User: A phenylalanine lies on a helix of my target, a MerR HTH family regulatory protein from Bacteroidota, close to neighbouring histidines. How can a nanobody fit this surface?

Target: MESLEMIPADEFCLHHNIEISFIYSLRDSGLLEVVASEERLFVPIEQLAHLEKLARLHFNLNINLEGLETINHLLDKINEMQHHIVHLSNRLKRYEDMS

Starting nanobody: QVQLQESGGGLVQAGGSLRLSCAASGSTDNIFLMGWYRQAPGKQRELVAAILSSGFIYYANSVKGRFTISRDNAANTVYLQMNSLKPEDTAVYYCNVIISPLFGPPQRYWGQGTQVTVSS

Predicted structure:
Amino acid sequence: MESLEMIPADEFCLHHNIEISFIYSLRDSGLLEVVASEERLFVPIEQLAHLEKLARLHFNLNINLEGLETINHLLDKINEMQHHIVHLSNRLKRYEDMS
Amino acid sequence: QVQLQESGGGLVQAGGSLRLSCAASGSTDNIFLMGWYRQAPGKQRELVAAILSSGFIYYANSVKGRFTISRDNAANTVYLQMNSLKPEDTAVYYCNVIISPLFGPPQRYWGQGTQVTVSS
């Protein structure tokens, strides 16, 4: 069975003028999930959009790796807060419907 | 919300050619990937070819050299030119689009599928 949803990282990097070391840095920082197989690195298709966004932030906006980590952490926090707001709103609605 | 309209499938003899097309409409800003998957009876759906907004192109090994993916950015339409068709290429072919907004998770959309049948 082929790995049907993975793209070779080296081919992606060559086309996008990205050094493969950037991919390793993202992996080591936990910002990108990648798969190693037979001494090649592969990026799952569902991770490519995320990788493309991180590359734009880094290369086009000069955001360093620490900044990417901070941005990712802040976005996770915003998502948690949004989930909490929805949860509280649903609880309030149930209370109002019970009265 | 994205609607996908596929066309171009059908019956063809081995060695023949078909051209699939898929037009995306609706909220088509931020298309990241357009591509084709296929599913033969009793098998898992598999990626055949994809083209990214950057111009990067991927092909499954089983179709390299025989299939060519291309897109018309103005029409938000992706094409799959299938040459030298084999009975093993018989499957339902599905258009796939991934939208990647700047702020938010990627969103994947599927077409209804078009049957390709290659007779010996």
């Amino acid at each position: 069975m082929e790995s049907l949803e993975m793209i070779p990282a080296d081919e992606f990097c060559l086309h996008h003028n990205i050094e493969i070391s950037f991919i390793y840095s993202l992996r080591d920082s936990g910002l990108l999930e990648v798969v190693a197989s037979e001494e090649r690195l592969f990026v799952p298709i569902e991770q490519l959009a995320h990788l493309e966004k991180l590359a734009r932030l880094h290369f086009n906006l000069n955001i360093n790796l620490e900044g990417l980590e901070t941005i990712n952490h802040l976005l996770d926090k915003i998502n948690e807060m949004q989930h909490h707001i929805v949860h509280l709103s649903n609880r309030l609605k149930r209370y109002e419907d019970m009265s | 919300q994205v609607q996908l309209q596929e066309s171009g499938g059908g019956l063809v003899q081995a060695g023949g050619s078909l051209r699939l097309s898929c037009a995306a409409s609706g909220s088509t800003d931020n298309i990241f990937l357009m591509g084709w998957y296929r599913q033969a009876p009793g098998k898992q759906r598999e990626l055949v070819a994809a083209i990214l907004s950057s111009g990067f192109i991927y092909y499954a090994n089983s179709v390299k050299g025989r299939f060519t993916i291309s897109r018309d950015n103005a029409a938000n339409t992706v094409y799959l030119q299938m040459n030298s068709l084999k009975p093993e290429d018989t499957a339902v072919y599905y258009c796939n689009v991934i939208i990647s907004p700047l702020f938010g998770p990627p969103q994947r959309y599927w077409g209804q599928g078009t049957q390709v049948t290659v007779s010996s």

Advisor: That is target F12, which nanobody F56 in CDR2 touches, while CDR1 and CDR3 reach the helical stretch from target I45 to K53. Numbering runs sequentially along each chain, without an antibody scheme. All structures and binding effects here come from computation, not measurement. Each mutant is compared with the parent, the best design so far.

User: Nanobody F32 in CDR1 rests on target L48, A49 and E52, and S100 in CDR3 grazes A49 and K53. What do F32->Y and S100->D do?

Advisor: They are predicted to be neutral, so the parent stays. Y32 adds hydrogen bonds to target E52 and the L48 and A49 backbone, and D100 forms a salt bridge with K53. Lost bonds to target H16 and K53 may offset these gains.

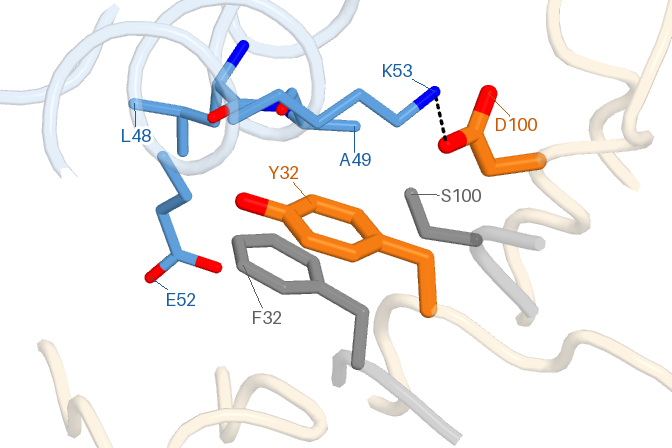
F32->Y and S100->D by target L48, A49, E52 and K53, with old side chains gray, new ones orange and target residues blue. These views use one predicted model apiece and draw its polar contacts as dashes; only those that persist from model to model count as bonds in the text.

User: In CDR2, L52 brushes target F12 and L48, and S54 hydrogen-bonds to H16. What about L52->Y with S54->P?

Advisor: This mutant is predicted to bind worse, and has no reliable placement. Proline lacks serine's hydroxyl and restricts the backbone, which may disturb the loop.

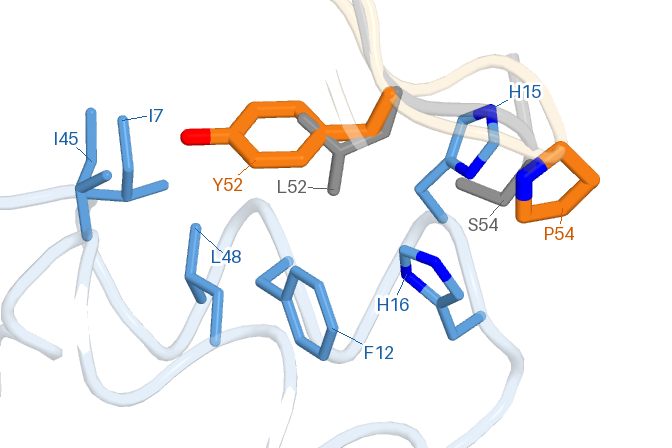
L52->Y and S54->P laid onto the parent's pose, near target F12, H16 and L48.

User: Suppose F32->Y comes with L102->E, in CDR3, where the backbone bonds to target K53?

Advisor: The pair is predicted to be beneficial and becomes the parent. Y32 keeps its packing and again bonds to target E52, L48 and A49, while E102 retains the backbone bond. The added hydroxyl plausibly helps, though glutamate may also suit the nearby lysine.

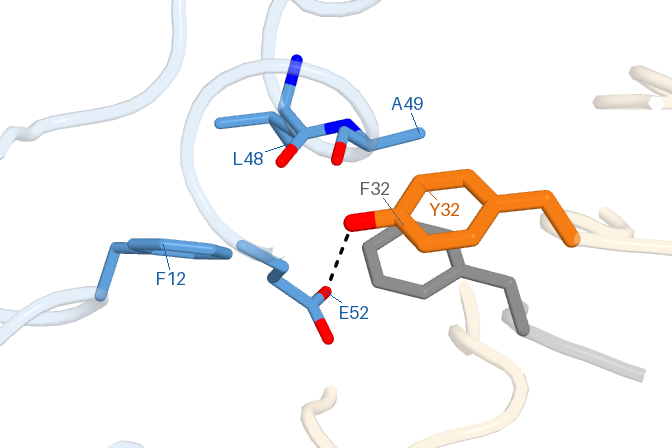
F32->Y beside target L48, A49 and E52.

User: With Y32 making those bonds and S100 skimming target A49 and K53, how do Y32->R and S100->K fare?

Advisor: They are predicted to bind far worse, with no trustworthy pose. Losing the ring and bringing positive charge toward target K53 could both contribute.

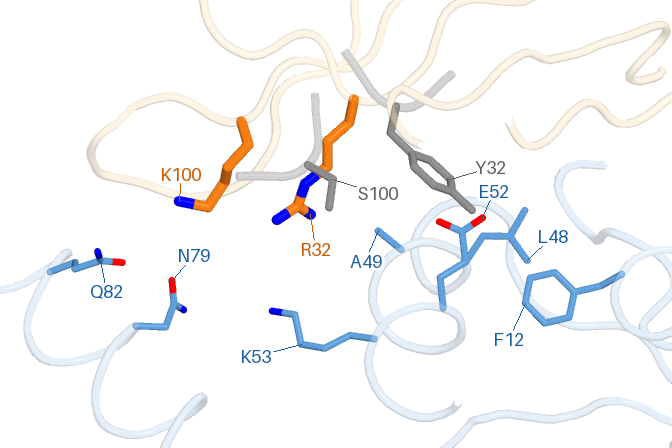
Y32->R and S100->K near target L48, E52 and K53.

User: L52 now leans on target F12, and R108 in CDR3 forms a salt bridge with E5. What of L52->W and R108->Y?

Advisor: The prediction is deleterious. W52 reaches target I7, F12, I45 and L48, and Y108 bonds to the E46 backbone. The wider contact perhaps fails to repay the lost salt bridge.

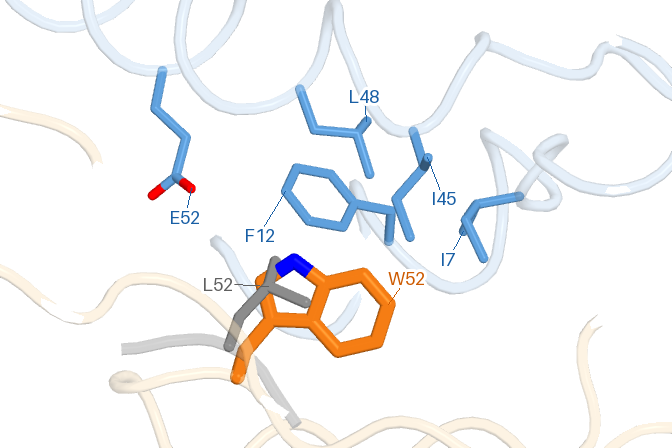
L52->W among target I7, F12, I45 and L48.

User: And S54->H with G104->Y? The serine bonds to target H16, and the CDR3 glycine just reaches N79.

Advisor: Predicted binding is far worse, and the pose is uncertain. Both edits put rings where small residues sit, so crowding is possible.

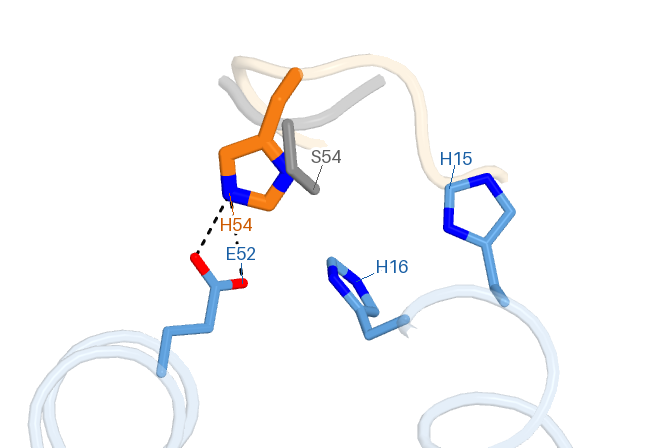
S54->H near target H15, H16 and E52.

User: F56 covers target I7, E11, F12, H15 and H16, and L52 meets F12. What happens with L52->I and F56->L?

Advisor: They are predicted to bind worse. L56 retains target F12 and H15 but gives up the rest, and I52 makes only glancing contact. Leucine probably cannot span this patch as a flat ring does.

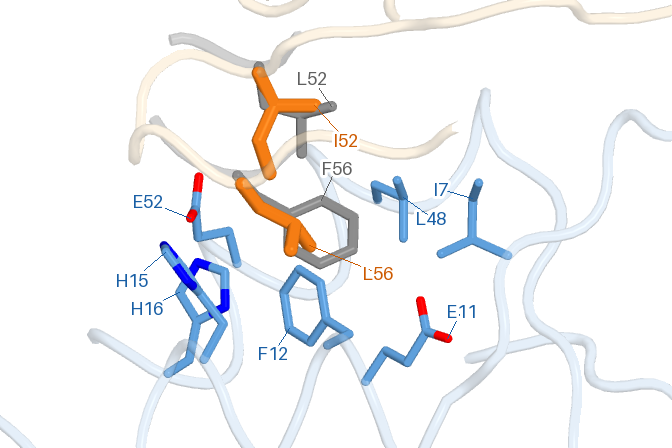
L52->I and F56->L against target I7, F12, H15 and H16.

User: What about S54->W, at the contact with target H16, plus F56->V on that same patch?

Advisor: These are predicted to be strongly deleterious. W54 lies on target F12 and H16, but V56 has no stable contact. The nanobody shifts and CDR1 loses contacts, suggesting that a ring at 54 cannot stand in for F56.

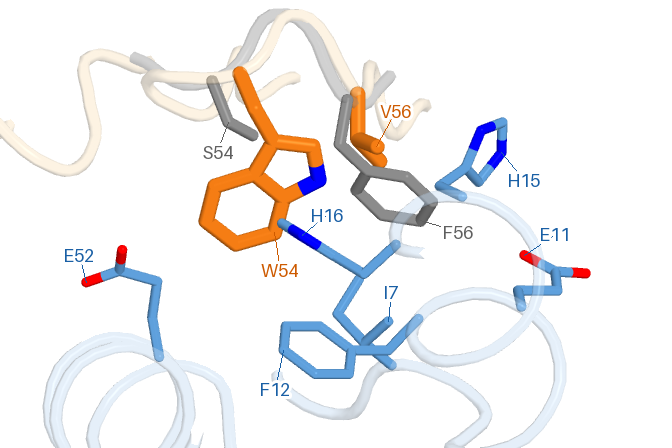
S54->W and F56->V near target F12, H15 and H16.

User: L33 in CDR1 touches target I45, and L52 touches F12. How does L33->M with L52->D do?

Advisor: It is predicted to bind worse. M33 still meets target I45, but D52 hardly reaches F12, and Y32 loses its bonds to A49 and E52. A carboxylate likely suits these greasy surroundings poorly.

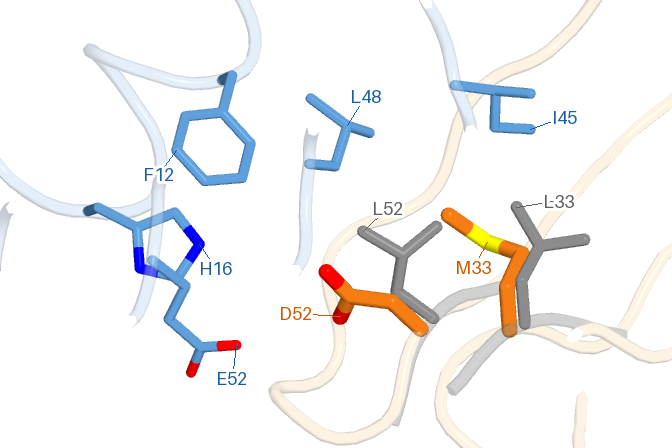
L33->M and L52->D near target F12, I45 and L48.

User: S54->L and R108->Y replace the partners of target H16 and E5. What results?

Advisor: Far worse predicted binding, without a dependable pose. Neither the serine's hydroxyl nor the arginine's charge remains, and either loss may matter.

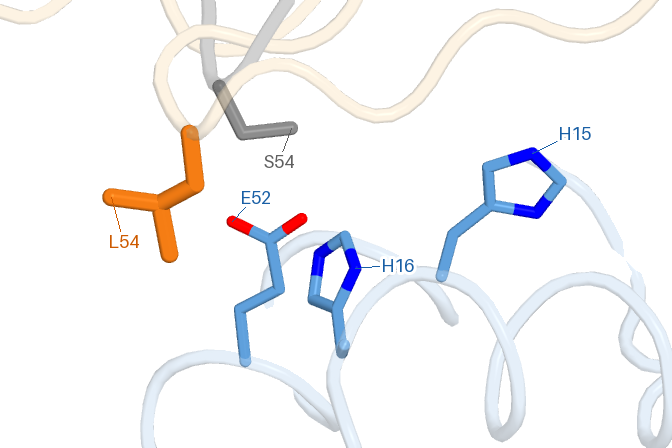
S54->L beside target H15, H16 and E52.

User: What if F56->L, on the target F12 patch, accompanies E102->L, whose backbone bonds to K53?

Advisor: That is predicted to be highly deleterious, and no convincing pose emerges. Leucine at 102 is tolerated in the starting nanobody, so suspicion falls mainly on the missing ring.

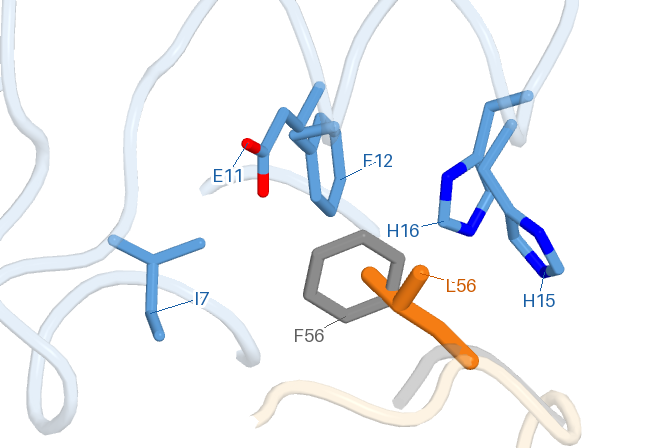
F56->L facing target I7, F12 and H15.

User: Y58 in CDR2 sits on target I7 and P8, and P105 in CDR3 grazes N79. What about Y58->H and P105->E?

Advisor: This mutant is predicted to bind better, and both edits carry forward. H58 keeps the same partners, and E105 still only skims target N79. The contacts do not explain the gain.

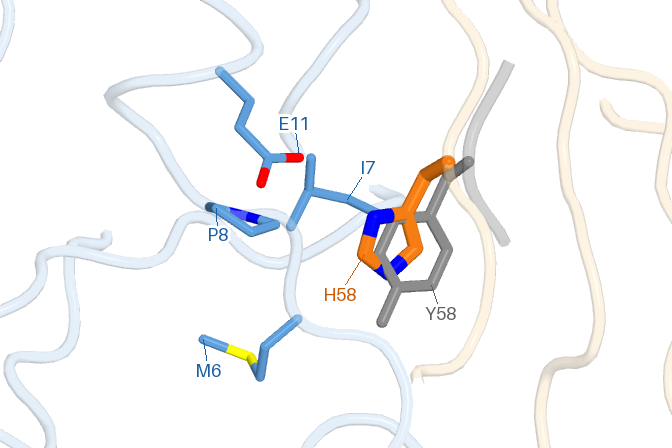
Y58->H by target I7, P8 and E11.

User: From there, what do S54->R and S100->V do, given the bond to target H16 and the light contact with A49 and K53?

Advisor: They are predicted to be deleterious. R54 trades target H16 for a salt bridge with E52, but approaches target R56, which may repel it. V100 rests on target A49, and nanobody P101 loses its bond to K53.

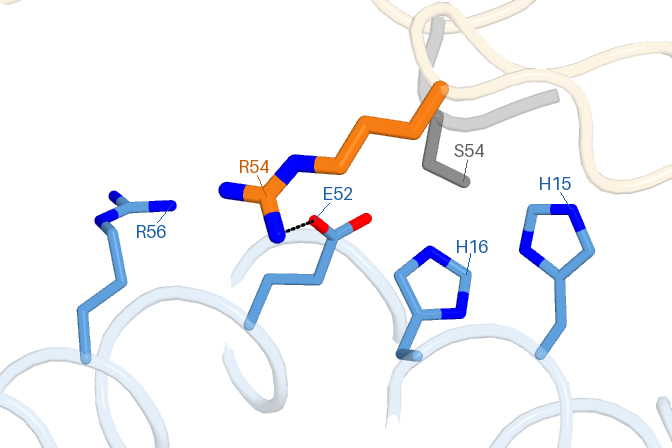
S54->R among target H16, E52 and R56.

User: And F56->I with E102->D, again at the target F12 patch and the K53 backbone contact?

Advisor: The mutant is predicted to bind far worse and cannot be placed reliably. Aspartate preserves the charge, so losing the aromatic surface seems the likelier cause.

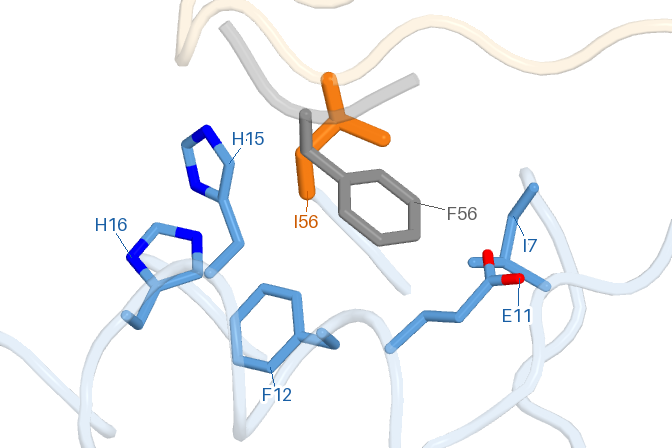
F56->I near target I7, F12 and H15.

User: Y32 bonds to target L48, A49 and E52, and E102 to K53. How about Y32->I and E102->Q?

Advisor: Binding is predicted to be worse. I32 touches only target A49, Q102 has no lasting partner, and CDR2 rearranges its contacts. Isoleucine presumably lacks the reach and hydroxyl this helix favors.

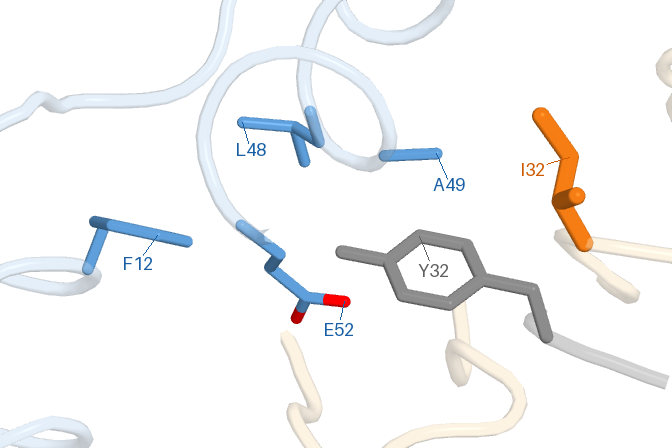
Y32->I beside target L48, A49 and E52.

User: L52 contacts target F12 and L48, while P106 in CDR3 has no regular partner. What do L52->T and P106->Q give?

Advisor: They are predicted to be beneficial, making a new parent. Q106 bonds to the target E46 backbone. T52 makes little contact, but nanobody F56 gains target L48 while leaving H16, S54 bonds to E52, and framework L47 meets I45. A small, uncharged residue may let its neighbours settle, though the new glutamine bond could equally be responsible.

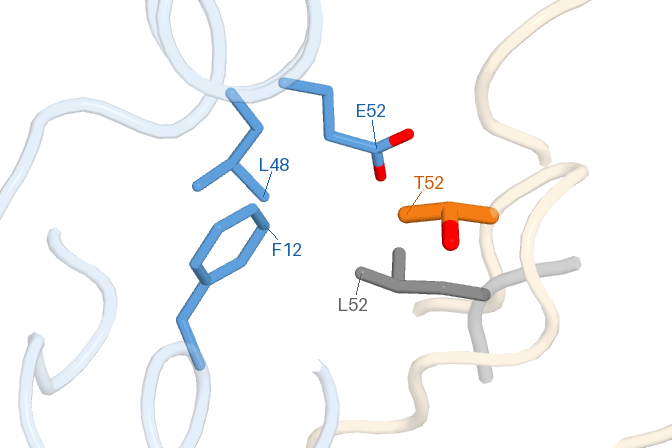
L52->T near target F12, L48 and E52.

User: F56 now spans target I7, E11, F12, H15 and L48, and F103 in CDR3 touches L75. What about F56->E and F103->Y?

Advisor: The pair is predicted to bind worse. Y103 adds target I78, and E56 bonds to H16, but it gives up I7, E11 and L48 and lies near E52. Lost packing and charge repulsion probably outweigh the gains.

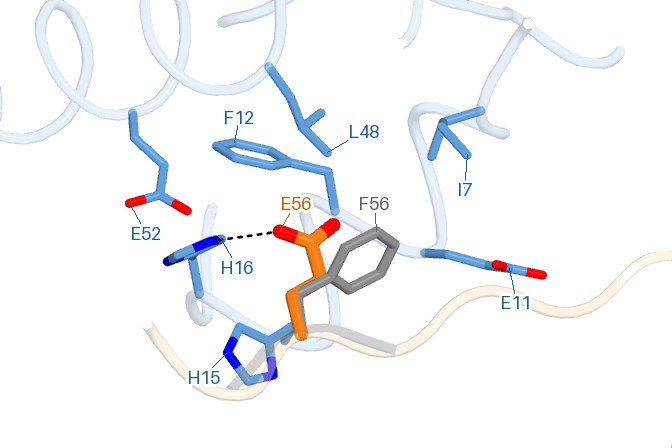
F56->E among target F12, H15, H16 and E52.

User: G55 in CDR2 brushes target H15, and E105 brushes N79. What of G55->S and E105->V?

Advisor: They are predicted to be neutral, and the parent stands. Both positions remain peripheral, which may explain the tolerance. Nanobody E102 gains a salt bridge with target R56, to no evident benefit.

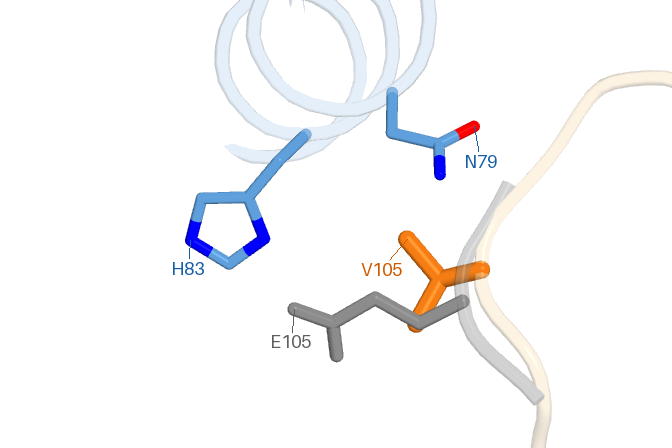
E105->V near target N79 and H83.

User: Which design is best overall, and what does this target want?

Advisor: The best carries F32->Y, L52->T, Y58->H, L102->E, P105->E and P106->Q. It is predicted to bind far better than the start, with a confidently modelled interface.

Final nanobody: QVQLQESGGGLVQAGGSLRLSCAASGSTDNIYLMGWYRQAPGKQRELVAAITSSGFIHYANSVKGRFTISRDNAANTVYLQMNSLKPEDTAVYYCNVIISPEFGEQQRYWGQGTQVTVSS

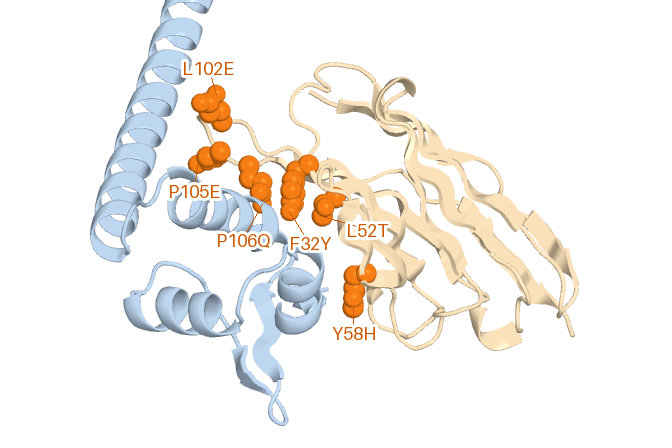
The final complex, with the target pale blue, the nanobody pale orange and changed side chains as orange spheres.

Edits come in pairs, so individual roles are inferences. The predictions favor phenylalanine at nanobody 56 across the target F12 patch, tyrosine at 32 against L48, A49 and E52, and a small serine at 54 bonding to H16 and E52. Threonine suits 52, and histidine at 58 covers target I7 and P8 while bonding to E11. In CDR3, they favor glutamine at 106 for the target E46 backbone and arginine at 108 for E5. Nanobody L33 and L47 supply hydrophobic contact with target I45, as F103 does with L75.

The predictions argue against aliphatic or acidic replacements for nanobody F56, arginine or isoleucine at 32, larger residues or proline at 54, and large rings or aspartate at 52. Extra contacts alone do not ensure better predicted binding.